# Fitting a nanobody to a Tatumella lipoprotein

The surface covered by the binder combines a face of β-strands, rich in aromatic and small side chains, with neighbouring loops that offer prolines, asparagines and backbone groups. It belongs to a putative type VI secretion system (T6SS) immunity periplasmic lipoprotein from Tatumella, and the sequence used may be one domain of it. The binder is a 116-residue nanobody.

Target: MIKHTLLCVPVLLTGCCGPGDRLPEIRYAQVNLSGKLPCITYAVSQGDHISAVQIASESSEGRAFFRFFTEDPPFPKKGQCLPLFEYPFKSAMSYSVYYSIYNINNPETFEVKARFTLSDQK

Starting nanobody: EVQLVESGGGLVQAGGSLGLSCSASGLTSRILIMGWYRQAPGKQREFVARIIINGSTNYADTVKGRFTISRDNAKNTVYLQMNSLKPEDTAVYYCSSHVPFGGTYWGQGTLVTVSS

This is the structural model for those sequences.
């Protein structure tokens, strides 16, 4: 009982309508697996830039991939598959892909998340 | 605890100069983008300047040539040098920090008043 009361105190920093949120919103992407590579899409807004990407396999054998875009950040285009940076996806594995999105006109940030499993018999 | 603390605001005569700074503490991740926004009474918050970790900058048209943004990556501190100040520069100035996958953080603001 007392511990829950103490956890409520840390919200002194910001409100949702003032300067930005402490935690980024997660928006779930659409994933199409019918082609050779996963096609990840989301509802792109004007001014969106990809500031970073993370790709991870849910297997201990999979390679983690991280990239921060310090120059020429990718500009996602509405209706186009998001970049996968030649990540070596393997069949019969599950992956999580996260894009950190920054919009210069409204500096709120969010994450675009995709999770999918590639079939062994494709 | 994540904190962004602005300093350097105050009252200045038109044509004068003022330097703002903002220090970010409590972050363990890289701050990719630091920036300044401002809000004048009765107006929406507007972009002033931003600087990316590699030093690349972008300015609002209304401040180009008068304001200079810089950053010290080791101290997680962003600066705004404001020269040739005008009464229309009067506003509360907010610093911001964007951490990929960690969100955007804001300071509480510092008031700049430019008297005619």
């Amino acid at each position: 009982m007392i511990k829950h009361t103490l956890l409520c105190v840390p919200v002194l920093l910001t409100g949702c309508c003032g300067p930005g949120d402490r935690l980024p919103e997660i928006r779930y992407a659409q994933v199409n697996l019918s082609g050779k590579l996963p096609c990840i899409t989301y509802a792109v807004s004007q001014g969106d830039h990809i500031s970073a990407v993370q790709i991870a396999s849910e297997s201990s054998e999979g390679r983690a991939f991280f990239r921060f875009f310090t120059e020429d950040p990718p500009f996602p285009k509405k209706g186009q598959c998001l970049p996968l940076f030649e990540y070596p996806f393997k069949s019969a594995m599950s992956y999580s892909v996260y894009y950190s999105i920054y919009n210069i006109n409204n500096p709120e940030t969010f994450e675009v998340k995709a999770r999918f499993t590639l079939s062994d018999q494709k | 605890e994540v904190q962004l603390v602005e300093s350097g605001g105050g009252l200045v005569q038109a044509g004068g100069s003022l330097g703002l700074s903002c220090s970010a503490s409590g972050l363990t991740s890289r701050i990719l983008i630091m920036g300044w926004y401002r809000q004048a009474p009765g107006k929406q918050r507007e972009f002033v300047a931003r600087i990316i970790i590699n030093g690349s900058t972008n300015y609002a048209d209304t401040v180009k040539g008068r304001f200079t943004i810089s950053r010290d990556n080791a101290k997680n501190t962003v600066y705004l040098q404001m020269n040739s100040l005008k009464p229309e520069d009067t506003a509360v100035y907010y610093c911001s920090s964007h951490v990929p996958f960690g969100g955007t953080y804001w300071g509480q603001g510092t008031l700049v008043t430019v008297s005619s």

All structures here are computed, as is every verdict on whether binding rises, falls or holds; nothing is measured. Residues are numbered sequentially along each chain, not by an antibody scheme, and CDR1 to CDR3 are the nanobody's binding loops. Each step mutates the running best, which is initially the starting nanobody.

## Step 1: F101T

The starting nanobody has no reliable placement on the target, so its CDR3 residue Phe101 has no known partners. What happens when this ring becomes a small, polar threonine?

Result: Predicted binding is reduced, and the starting design remains the running best. The variant cannot be placed reliably either, so there are no contacts to explain the difference.

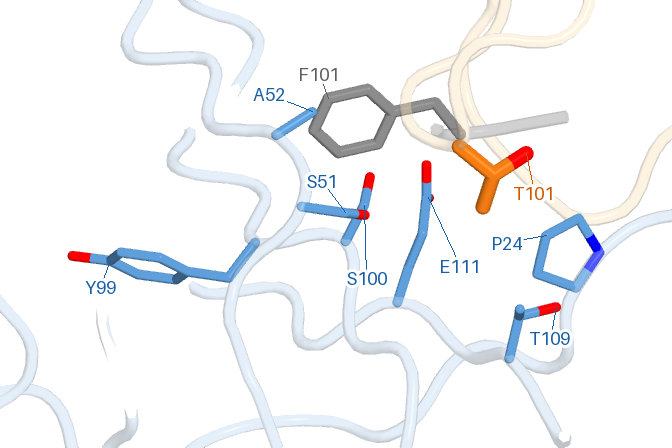
F101T near target Ala52, Tyr99, Ser100 and Glu111; in all close-ups the old side chain is gray, the new one orange and target residues blue. Each close-up shows one of several predicted models, with close polar atoms joined by dashes; the text follows the consensus of the predictions, so the two can differ.

## Step 2: I33F

Binder Ile33, in CDR1, likewise has no assignable contacts. How does an aromatic ring compare with its branched aliphatic side chain?

Result: The predicted gain is large, and I33F joins the running best. The nanobody now takes a defined position, with Phe33 against target Thr109. The broader ring may supply a nonpolar contact that helps settle the whole interface.

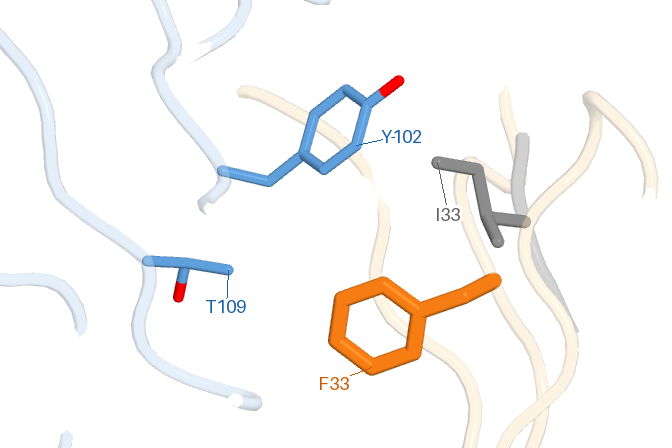
I33F with target Tyr102 and Thr109.

## Step 3: R50Y

In CDR2, binder Arg50 hydrogen-bonds to the backbone of target Asn103 and Asn106 and lies against Pro107. What does tyrosine do in its place?

Result: Predicted binding is greatly reduced, so Arg50 stays. The model loses its defined binding mode. Arginine can donate hydrogen bonds to several backbone carbonyls at once, which a lone hydroxyl on a rigid ring probably cannot reproduce.

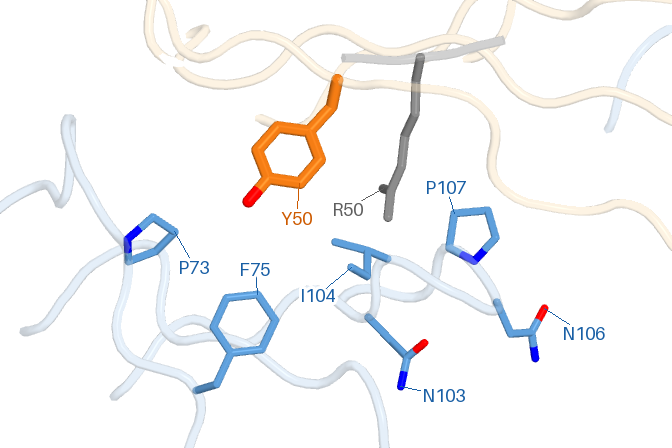
R50Y with target Asn103, Ile104, Asn106 and Pro107.

## Step 4: S29I

Binder Ser29, in CDR1, only grazes target Phe68. What follows from making it a larger, hydrophobic isoleucine?

Result: The modelled interface deteriorates sharply, and serine is retained. No dependable pose remains. So faint a contact does not explain the loss, though isoleucine might alter the shape of CDR1.

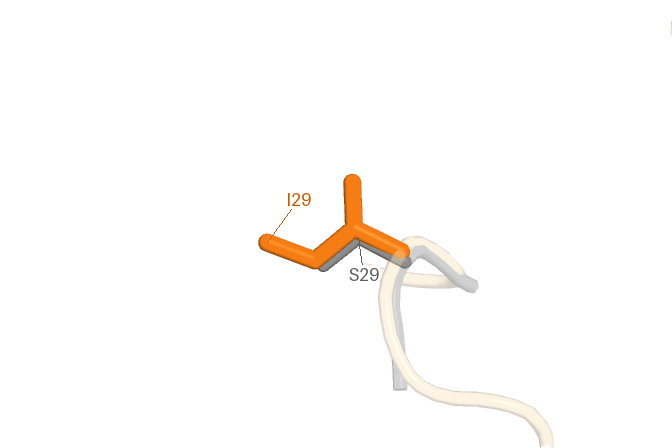
S29I, with the variant laid onto the earlier pose and no target residue close enough to draw.

## Step 5: R30S/F33V/R50Y

The binder's Arg30 rests on target Phe66, its Phe33 meets Thr109, and its Arg50 bonds to the backbone of Asn103 and Asn106. How does the design fare with serine, valine and tyrosine at these positions?

Result: There is a large predicted loss, and none of the mutations is kept. The complex becomes uncertain. R50Y is already damaging alone, so this step cannot tell us what shortening residues 30 and 33 costs.

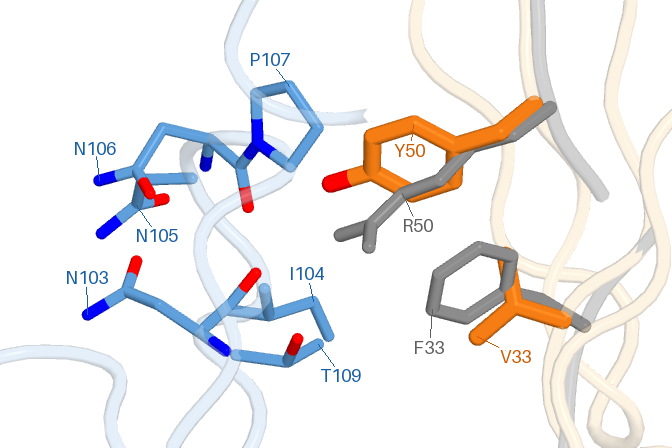
R50Y and F33V laid onto the earlier pose, near target Asn103, Asn106, Pro107 and Thr109.

## Step 6: R30L/R50F/I52L

Binder Arg30 and Arg50 have the same partners as before, while CDR2's Ile52 touches target Tyr102. What if both arginines become hydrophobic and the isoleucine becomes leucine?

Result: Predicted binding is heavily reduced, leaving the running best as it is. The variant has no trustworthy placement. Phenylalanine cannot donate Arg50's hydrogen bonds, a plausible cause, but the mutations are not separated.

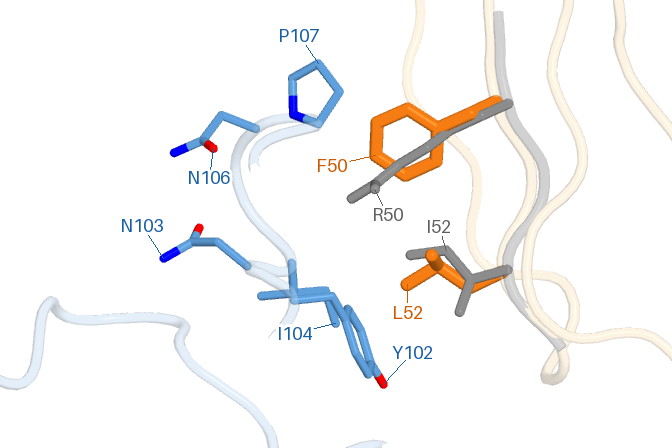
R50F and I52L laid onto the earlier pose, with target Tyr102, Asn103, Asn106 and Pro107.

## Step 7: R30D/S56G/F101L

Binder Arg30 contacts target Phe66, and Ser56 in CDR2 has no consistent partner. Binder Phe101 nestles among target Ala52, Val53, Gln54, Phe66, Tyr98, Tyr99, Ser100 and Glu111. What do aspartate, glycine and leucine, respectively, do here?

Result: The modelled interface deteriorates greatly, and the set is discarded. The pose is no longer well defined. Leucine may fill the ring's site poorly, although the charge reversal at 30 or added flexibility at 56 could also contribute.

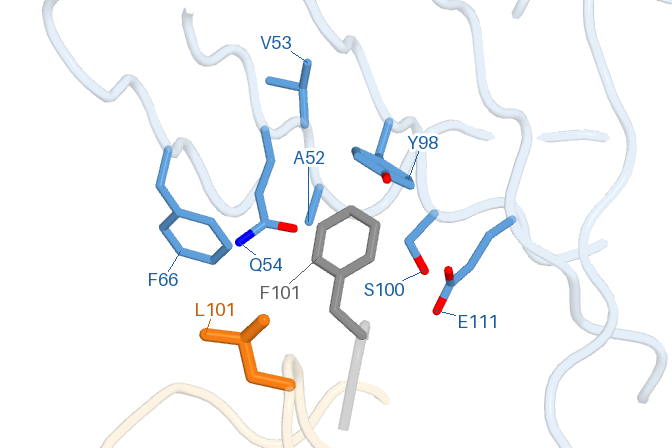
F101L laid onto the earlier pose, among target Ala52, Gln54, Phe66, Tyr98 and Ser100.

## Step 8: I53Y

Binder Ile53, in CDR2, sits against target Phe68 and Thr70. How does tyrosine suit this spot?

Result: Predicted binding is reduced, and Ile53 remains. Tyr53 keeps Thr70 but loses Phe68, and binder Arg30 parts from target Phe66. The longer, flatter side chain seems to fit less well and may disturb neighbouring CDR1.

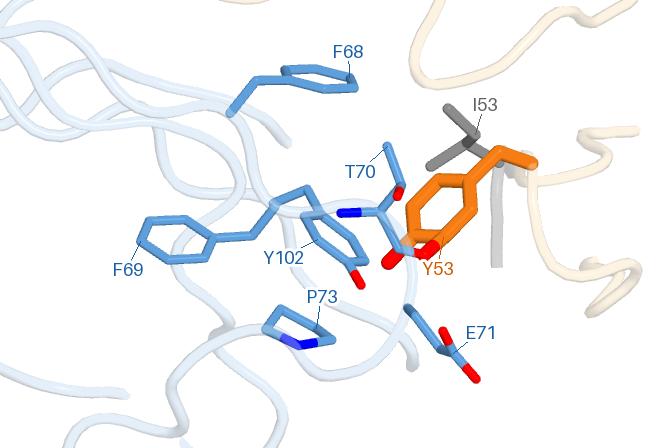
I53Y with target Phe68, Thr70 and Glu71.

## Step 9: F101Y

Binder Phe101 is surrounded by target strand residues, including Val53, Phe66 and Tyr98. What is the effect of adding a hydroxyl to its ring?

Result: The predicted loss is large, so phenylalanine stays. The model can no longer place the nanobody with confidence. The site probably lacks either room or a hydrogen-bond partner for the hydroxyl.

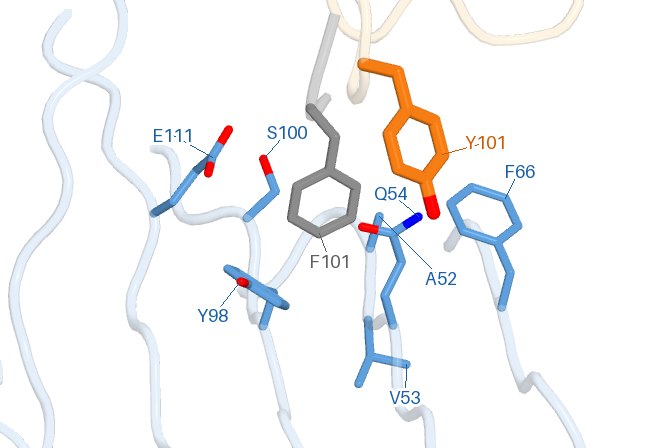
F101Y laid onto the earlier pose, with target Val53, Gln54, Phe66 and Tyr98.

## Step 10: H98Y

In CDR3, binder His98 touches target Thr109. What changes with tyrosine?

Result: Predicted binding is greatly improved, and H98Y is carried forward alongside I33F. Binder Tyr98 keeps the Thr109 contact and also reaches target Pro24. Its larger ring likely covers more nonpolar surface, and proline is a common partner for aromatic rings.

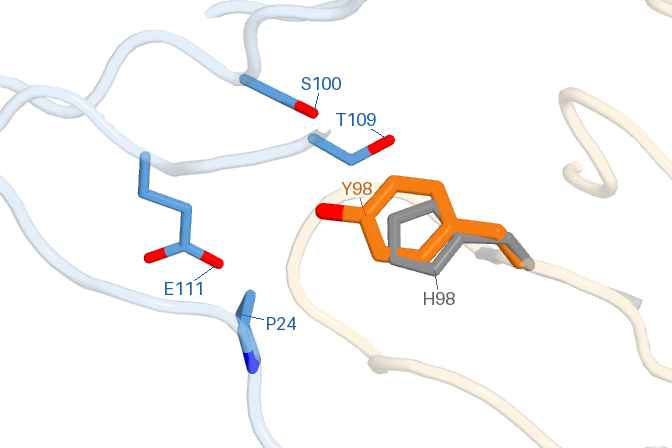
H98Y with target Pro24, Ser100, Thr109 and Glu111.

## Step 11: N58H

Binder Asn58, in CDR2, hydrogen-bonds to the backbone of target Ile104. How does histidine, also capable of hydrogen bonding, compare?

Result: A large predicted loss leaves Asn58 in place. Yet His58 preserves the bond and presses against target Ile104 and Asn105, while binder Arg50 gains a bond to the backbone of target Pro107. These contacts do not explain the outcome: having more of them need not make a better design.

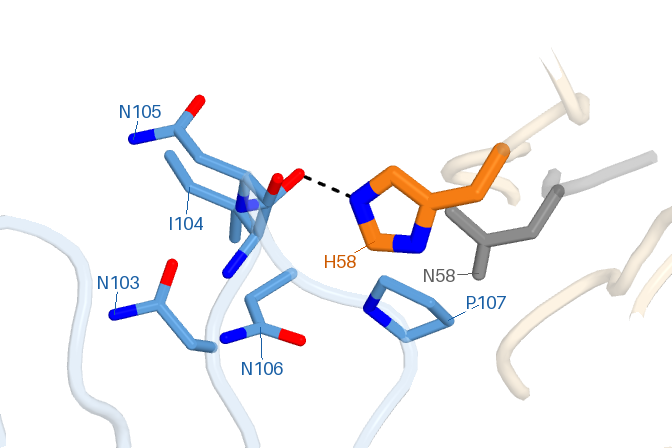
N58H beside the target loop from Asn103 to Pro107.

## Step 12: L32F/Y98D/F101V

Binder Leu32, in CDR1, contacts target Ser51, Phe68 and Tyr102. The binder's Tyr98 spans target Pro24 and Thr109, and its Phe101 occupies the site on the strands. What happens with phenylalanine, aspartate and valine, respectively?

Result: Predicted binding is sharply reduced, and the running best stands. No reliable pose is found. Removing both CDR3 rings is the likely cause, especially as aspartate brings negative charge near target Glu111, but no mutation is isolated.

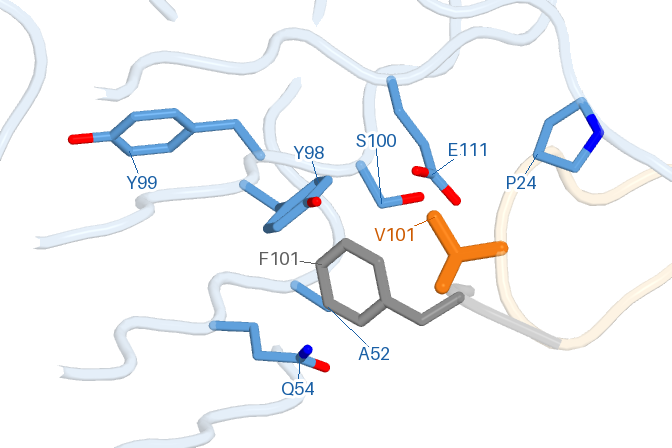
F101V laid onto the earlier pose, with target Ala52, Gln54, Tyr98, Ser100 and Glu111.

## Step 13: L32F/S56R/G102R

Binder Leu32 still meets target Ser51, Phe68 and Tyr102, and binder Ser56 now touches target Ile104. In CDR3, the backbone of Gly102 hydrogen-bonds to target Arg22. What comes of a phenylalanine at 32 and arginines at the other two positions?

Result: The modelled interface improves, and all three mutations enter the running best. Phe32 keeps leucine's partners, while Arg56 stays against Ile104 and adds a hydrogen bond to its backbone. Arg102 gives up the Arg22 bond and only brushes target Pro24; elsewhere, binder framework Tyr94 gains contact with target Pro19. Aromatic packing and the new bond may both help, but the credit belongs to the set.

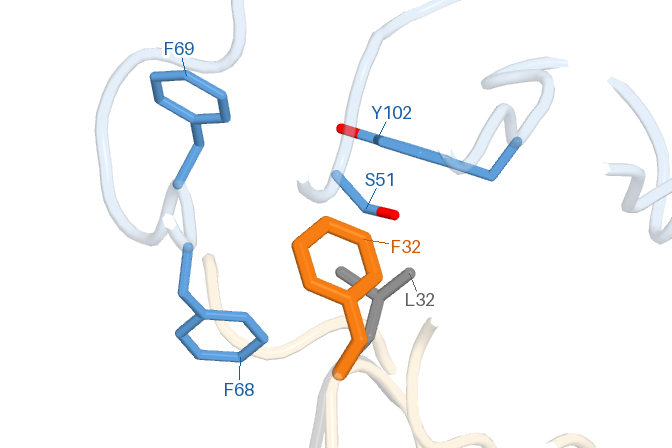
L32F with target Ser51, Phe68 and Tyr102.

## Step 14: F101Y

Binder Phe101 retains its strand partners, including target Gln54, Phe66 and Tyr98. How does tyrosine fare in this updated nanobody?

Result: Again the predicted loss is large, and Phe101 is kept. The binding mode becomes uncertain, as in step 9. The repeat suggests that the site itself disfavors the hydroxyl.

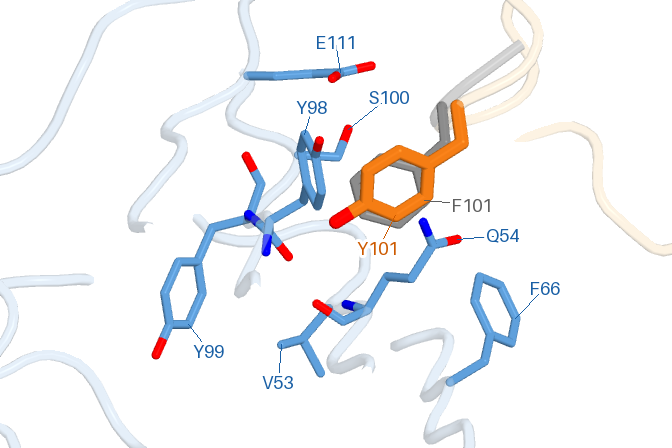
F101Y laid onto the earlier pose, with target Gln54, Phe66, Tyr98 and Tyr99.

## Step 15: R50N

Binder Arg50 still bonds to the backbone of target Asn103 and Asn106. What does asparagine, a shorter, neutral hydrogen-bond donor, do here?

Result: Predicted binding is greatly reduced, so arginine remains. The variant lacks a dependable pose. Together with the aromatic replacements, this suggests that the position needs arginine's combination of reach and multiple donors, and perhaps its charge.

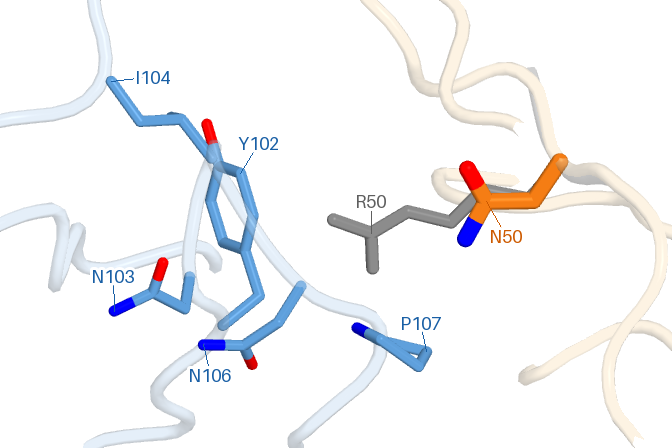
R50N laid onto the earlier pose, with target Asn103, Ile104, Asn106 and Pro107.

## Step 16: N54V

Binder Asn54, in CDR2, makes only glancing contact with target Thr70 and Tyr102. What happens when it becomes valine?

Result: The modelled interface deteriorates greatly, and the mutation is dropped. The nanobody shifts, leaving Val54 skimming target Thr70 and Glu71. Binder Ile53 loses target Phe68, and binder Arg45 moves away from the like-charged target Arg22. Asparagine may support a CDR2 turn that branched valine adopts poorly.

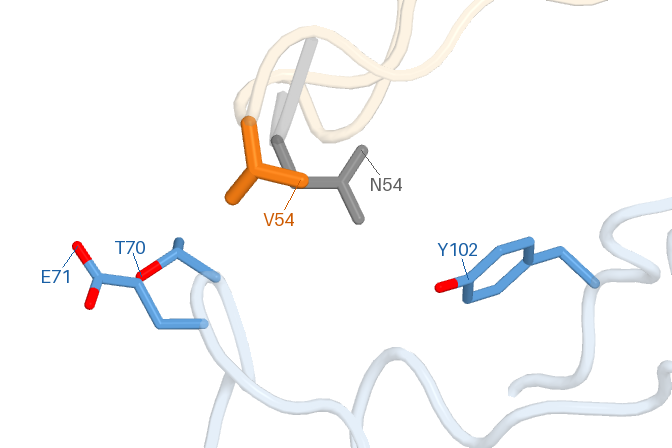
N54V with target Thr70, Glu71 and Tyr102.

## What this target wants from a binder

The overall best is the design from step 13, carrying L32F/I33F/S56R/H98Y/G102R. Its predicted binding is greatly improved over the start, and its interface is modelled with confidence.

Final nanobody: EVQLVESGGGLVQAGGSLGLSCSASGLTSRIFFMGWYRQAPGKQREFVARIIINGRTNYADTVKGRFTISRDNAKNTVYLQMNSLKPEDTAVYYCSSYVPFRGTYWGQGTLVTVSS

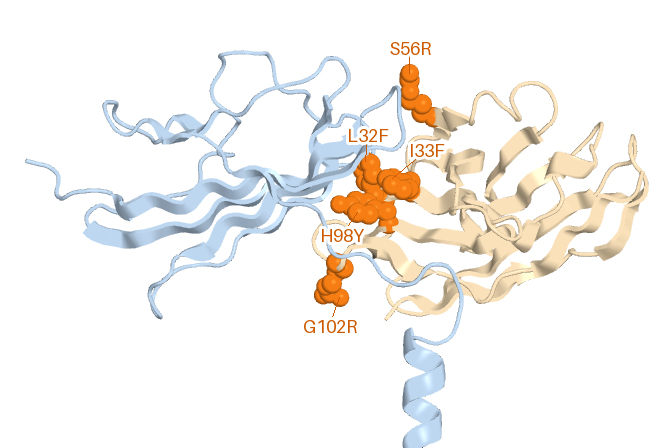
The final complex, with the target pale blue, the binder pale orange and side chains that differ from the start as orange spheres.

On the target's strands, the predictions favor aromatic side chains. Binder Phe101 makes the most extensive contacts, with Pro100 beside it against target Ala52, Phe68 and Ser100. Binder Phe33 and Tyr98, each a large predicted gain alone, meet target Thr109, and in the final model that tyrosine also hydrogen-bonds to target Ser100. The binder's Phe32, Ile52 and Ile53 cover the patch around target Phe68 and Tyr102, while its Arg30 lies on Phe66.

Along the target loop from Asn103 to Pro107, the predictions favor donors that reach the backbone: binder Arg50, Asn58 and Arg56, the last supported only as part of a set. The framework contributes too, with Phe47 against target Pro107 and Arg45, Tyr94 and Trp106 around target Pro19, although Arg45 remains near the like-charged target Arg22.

The predictions argue against replacing binder Phe101, even with tyrosine, exchanging Arg50 for a ring or a short amide, or putting tyrosine at 53 or histidine at 58. They also disfavor branched hydrophobic residues in place of binder Ser29 and Asn54, however little those positions touch the target.